# Substitutions in a minibinder against an AMMECR1 domain-containing protein

An arginine, flanked by a proline and a phenylalanine, marked a loop of the target, an AMMECR1 domain-containing protein from unclassified Acidobacteriota. The 63-residue starting minibinder met this arginine with its first strand, first helix and C-terminal tail.

Target sequence: MFQLTESDQHFLLQTARNSVRSYLAGETPRTSEPAPGVLREPRGIFVSIHKGGQLRGCIGNVHAGGPLYRSAGECAISAAVGDPRFMPLTTAELPFVEFEISVLSPIERVEHIDKIQIGLHGLLISKGSSRGLLLPQVASTYGWNCEKFLQETCIKAGLKPNDWKDGATIHCFSALVFSERQFHLSATT

Starting binder: MRRLHLTDEQRENFKKLLKKKKLKAKFIKTEYGWFAEFTEETLDKIVNPFNKSFRNRDFLFAR

Computed backbone of the complex, before any changes:
Amino acid sequence: MFQLTESDQHFLLQTARNSVRSYLAGETPRTSEPAPGVLREPRGIFVSIHKGGQLRGCIGNVHAGGPLYRSAGECAISAAVGDPRFMPLTTAELPFVEFEISVLSPIERVEHIDKIQIGLHGLLISKGSSRGLLLPQVASTYGWNCEKFLQETCIKAGLKPNDWKDGATIHCFSALVFSERQFHLSATT
Amino acid sequence: MRRLHLTDEQRENFKKLLKKKKLKAKFIKTEYGWFAEFTEETLDKIVNPFNKSFRNRDFLFAR
């Protein structure tokens, strides 16, 4: 079973924040190489940045492109300055944001929507070239049932809400989710 | 082609980004809100600040 210790989770959160800080300062981002272990394993990952309780950026990959510790830094920078929904994050904003990391299980195709468990699964829906993804905590936060979760994921993908019934491919995954608030980390340091 | 669902504020932010980077996207109004439509190549140029240094090409928006 894939697991991250609290020390591993803390390391990834610090890597995310430090990578963004270095990037915004015009420095070459450097990631300390961890000891052999789970942090070197390739996994899907999303980095979310919140400011004042609201989303400030969220970018990630469902399929691993490299070691988890390296992907955490890369996705953090993309979420900070490469999310087109938001203005690029500034150095002055860093003390006021919270980093959150979602480490994904391997995605699995869903043949029957009965297998989707709210609070456990995220969704990836595709049809043709259209794709959209929502993390597990999104459905829980809004109190959505499975059908609503499917509909909202379709909208995210640029599809009609009921396209999950009509030619779409549905994948699910679970995520281990942890944030700086969970560890009482100082956002100012 | 990718589509990104946008609030009004996010749409204005995206327009500014496109102008600054000299990139193009199509904006589409639907009954479910505004969407931007753009190529995978354009997406990569937007979300990958490292460009050639990292091969993280399959980015997704998750919230």

Beyond that arginine, R85, the binder's tail ran along the target's strands and formed backbone hydrogen bonds with target G60 and L135. All structures and outcomes here came from a predictive model, not from experiments. Each variant was built on the running best, initially the starting binder, and compared with it.

1. F59Y left the modelled interaction about as strong as before. In the binder's tail, F59 had rested against target I59 and N61, with a backbone hydrogen bond to N61. Tyrosine kept only the I59 contact, while binder V47 also reached I59. The added hydroxyl brought no evident benefit, and the substitution was not kept.

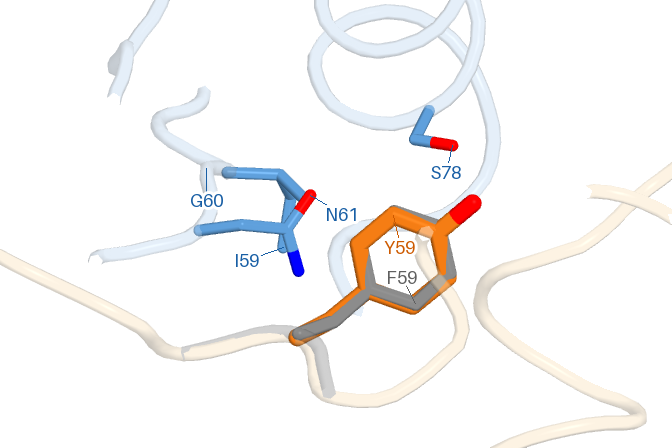
F59Y near target I59, G60, N61 and S78, with the old side chain gray, the new one orange and target residues blue. Dashes in these pictures mark polar contacts in a single prediction; the description keeps to bonds found in a majority of the models.

2. With F59R, predicted affinity fell, and the starting binder remained the running best. Arginine, like tyrosine, retained target I59 and lost N61, so that loss alone did not explain the difference. A flat aromatic ring may have suited this strand surface better than a flexible, charged chain.

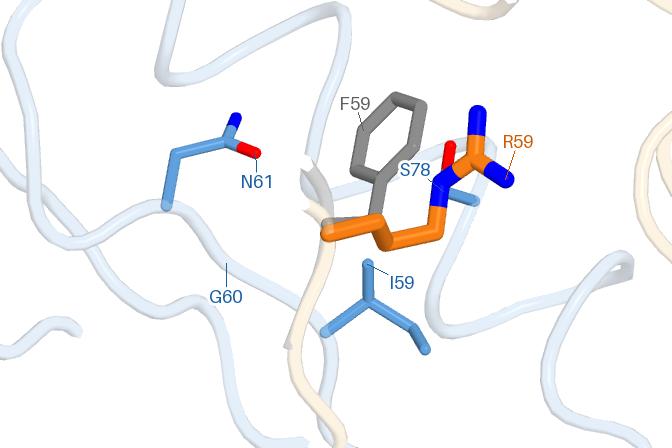
F59R beside target I59, G60, N61 and S78.

3. L60F made no appreciable difference to predicted affinity. The tail's leucine had lain against target F46, V62 and L133, its backbone bonded to G60. Phenylalanine preserved all of this and extended to L124 and R131. Elsewhere, binder E40 gained a salt bridge to target R131, but binder F59 lost its hydrogen bond to N61. The variant was set aside.

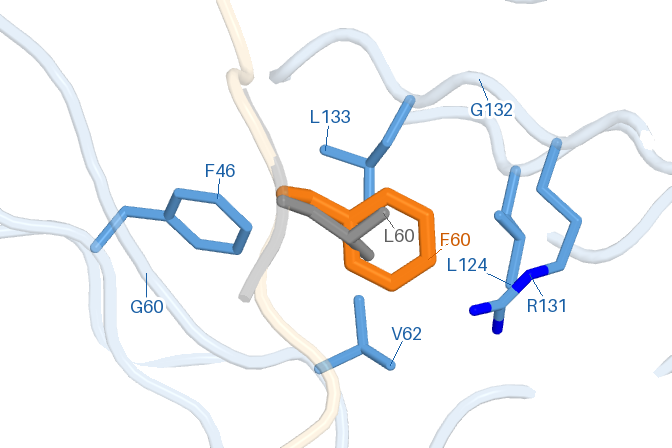
L60F among target F46, V62, L124, R131 and L133.

4. R3K was about as likely to bind as the running best, by the model, and was not adopted. In the binder's first strand, R3 had leaned on target G158, whereas lysine only grazed S130, A157 and G158. The positive charge was conserved, and the closer contact appeared dispensable.

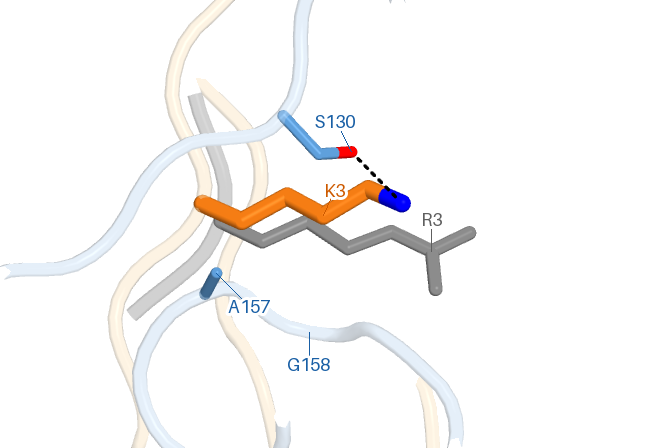
R3K next to target S130, A157 and G158.

5. N13E made the modelled interaction much weaker and was discarded. From the binder's first helix, N13 had hydrogen-bonded to the backbone of target R85 and touched M87. Glutamate lost the bond and scarcely reached M87. An asparagine amide can donate a hydrogen bond to a backbone carbonyl, while a carboxylate cannot, which plausibly explained the loss.

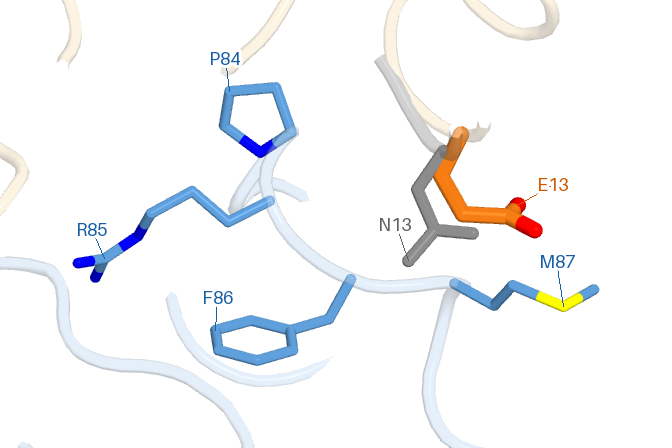
N13E alongside target P84, R85, F86 and M87.

6. Predicted affinity fell sharply with N13E/A62Y, and neither substitution was kept. Binder E13 touched target M87 but again lacked the bond to R85. In the tail, A62 had contacted target F46 and L135 and paired with the L135 backbone. Tyrosine lost that pairing and made only glancing contacts. Since N13E alone had already caused a large drop, the tyrosine's own effect remained unclear.

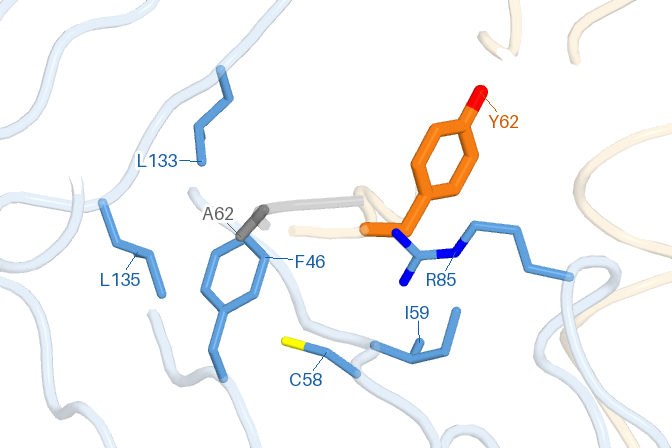
A62Y with target F46, C58, R85, L133 and L135.

7. R3K/A62G strengthened the modelled interaction and became the running best. Binder K3 only skimmed the target around G158. G62 gave up alanine's side-chain contacts with target F46 and L135 but held the backbone bond to L135, and neighbouring binder F61 gained a backbone hydrogen bond to target K156. R3K alone had been neutral, which pointed to A62G, at least in the presence of K3. Glycine's flexibility may have let the tail settle more comfortably.

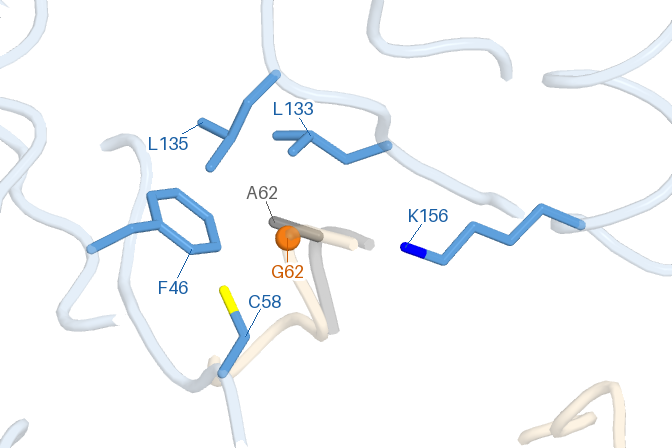
A62G with target F46, C58, L133, L135 and K156.

8. By the model, F14H/F35M was far less likely to bind, so it was dropped. In the binder's first helix, histidine kept F14's contact with target P84 and added a hydrogen bond to its backbone. In the third strand, F35 had covered target I155 and G158, but methionine reached only G158. Poorer hydrophobic packing may have outweighed the new bond, although neither substitution was tested alone.

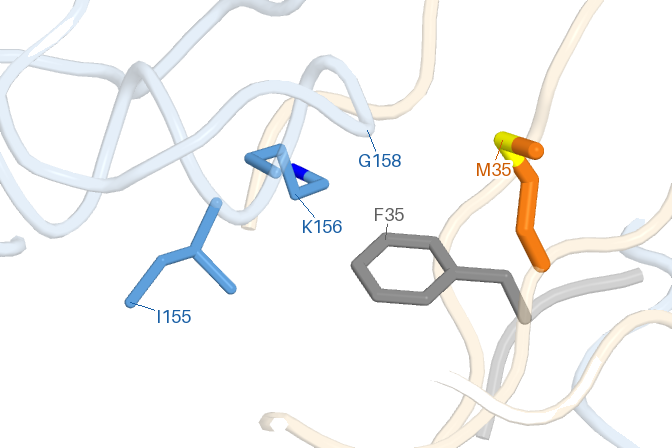
F35M near target I155, K156 and G158.

9. L4N brought a large fall in predicted affinity and was rejected. Leucine in the binder's first strand had nestled against target P84 and R85, while asparagine merely brushed R85 and K156. New backbone hydrogen bonds from binder F14 and F59 did not compensate. The proline ring and the arginine's hydrocarbon stem probably favored a nonpolar neighbour here.

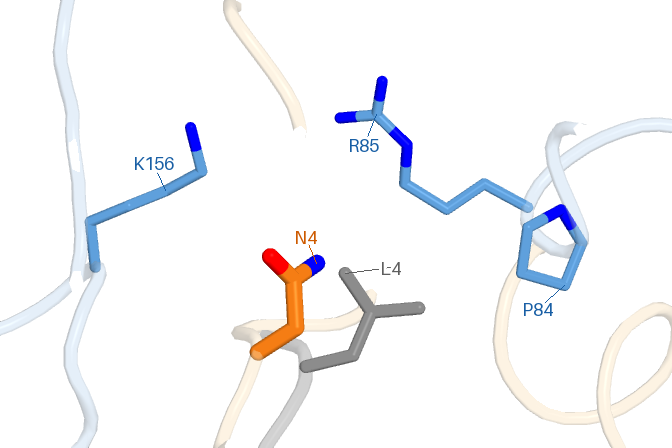
L4N beside target P84, R85 and K156.

10. R55K/R63E left predicted affinity roughly level, and the running best stood. Binder loop residue R55 had sat near the like-charged target R70, whereas lysine made no lasting contact. The binder's terminal R63 had formed a salt bridge with target E100 and touched H50, L55, C58, Q137 and V138. Glutamate retained L55 and bridged to K156 instead, while binder G62 moved its backbone bond from target L135 to R85. Gains and losses may have cancelled.

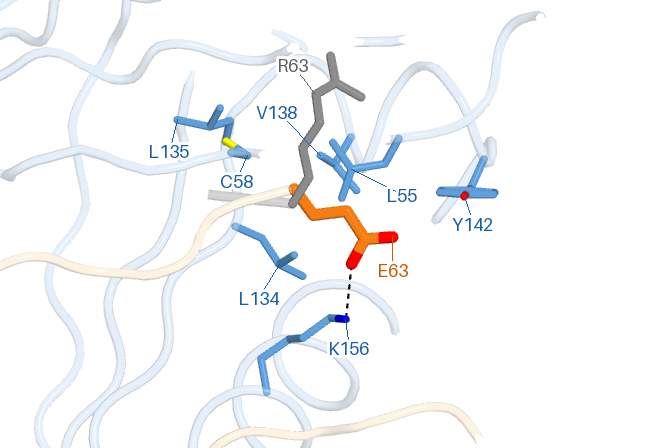
R63E among target L55, C58, L135, V138 and K156.

11. L60F, now on the R3K/A62G background, raised predicted affinity and was carried forward. The ring kept leucine's contacts with target F46, V62, R131 and L133, preserved the G60 backbone bond and added L124. Binder E40 again bridged to target R131. Fuller occupation of this largely hydrophobic patch probably helped, but similar gains had appeared in variant 3, so the contacts did not explain why the background mattered.

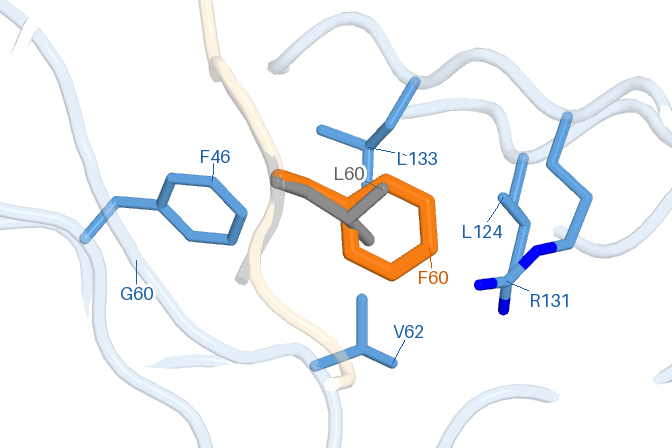
L60F with target F46, G60, V62, L124, R131 and L133.

12. Repeated on the new running best, F59Y produced no clear change in the modelled interaction. Phenylalanine had touched target I59 and N61, and this time tyrosine kept only N61. Binder R57 gained a hydrogen bond to the backbone of target G65. Either ring seemed acceptable, and F59 stayed.

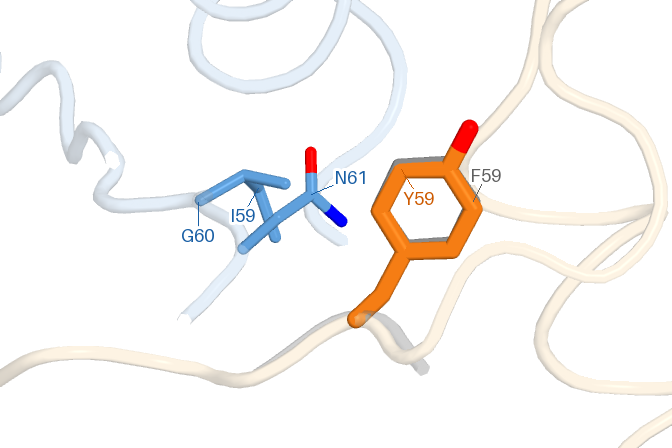
F59Y next to target I59, G60 and N61.

13. L17I made the binder more likely to bind, by the model, and joined the running best. Both side chains met target P84 from the first helix. The gains lay elsewhere, as binder K16 reached target M87 and binder F50 reached target P29. Isoleucine branches closer to the backbone and may have subtly shifted how the binder sat.

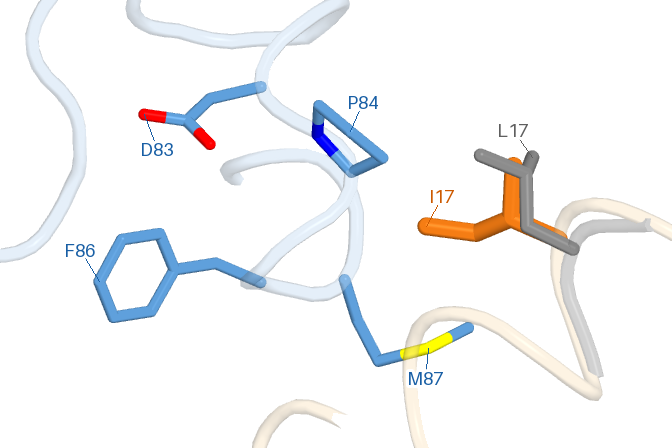
L17I alongside target D83, P84, F86 and M87.

14. Predicted affinity held steady with R63Y, which was not retained. At the binder's terminus, tyrosine kept arginine's contacts with target H50, L55, C58 and V138 and added S48 and L135. A hydrogen bond replaced the salt bridge to target E100. Together with variant 10, this suggested that the position did not require a positive charge.

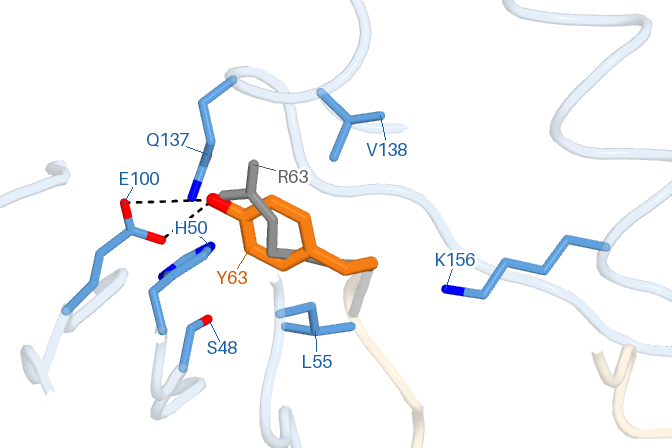
R63Y among target S48, H50, L55, E100 and V138.

15. The modelled interaction got weaker with R55T/G62M, and both substitutions were left behind. Binder R55 had only grazed target G65, and threonine found no stable partner. Methionine in the tail contacted target C58, L135 and V138 but traded glycine's backbone bond with L135 for one with R85. Binder F61 also lost its bond to target K156. The added bulk may have displaced the tail, though the effect of R55T could not be separated.

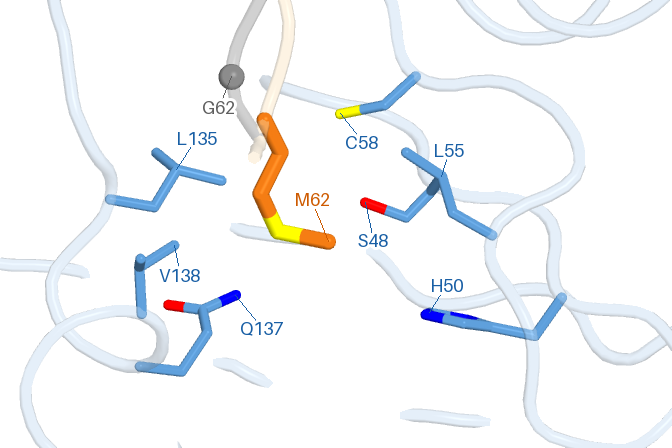
G62M near target C58, L135, Q137 and V138.

The overall best was variant 13, carrying R3K/L17I/L60F/A62G. Its predicted affinity was far above that of the starting binder, and its interface was modelled with confidence.

Final binder: MRKLHLTDEQRENFKKILKKKKLKAKFIKTEYGWFAEFTEETLDKIVNPFNKSFRNRDFFFGR

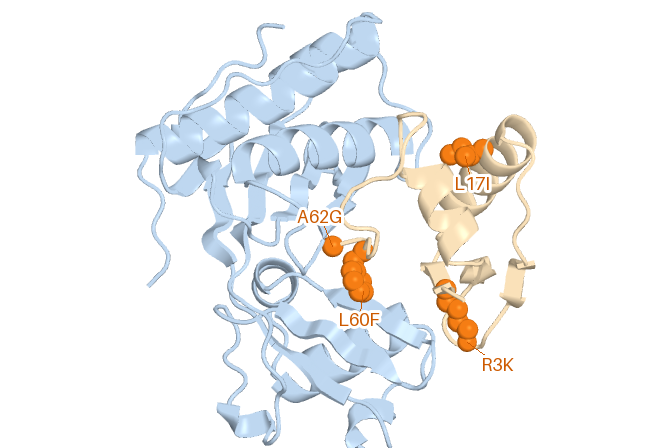
The final complex, with the target pale blue, the binder pale orange and side chains that differ from the start as orange spheres.

Around the target's P84–M87 loop, the predictions favored nonpolar binder side chains at L4, F14 and I17, together with a hydrogen-bond donor at N13. They strongly disfavored asparagine at position 4, glutamate at 13, and the joint replacement of F14 and F35, the ring that covered target I155.

In the binder's tail, they favored an aromatic ring over arginine at 59 and glycine at 62, with backbone bonds from positions 60 and 62 to target G60 and L135. Once R3K/A62G was present, they preferred phenylalanine at 60 against target F46, V62, L124 and L133. Bulky residues at binder position 62 appeared only in variants predicted to be weaker, though always with another substitution. Position 63 tolerated very different side chains despite its extensive contacts.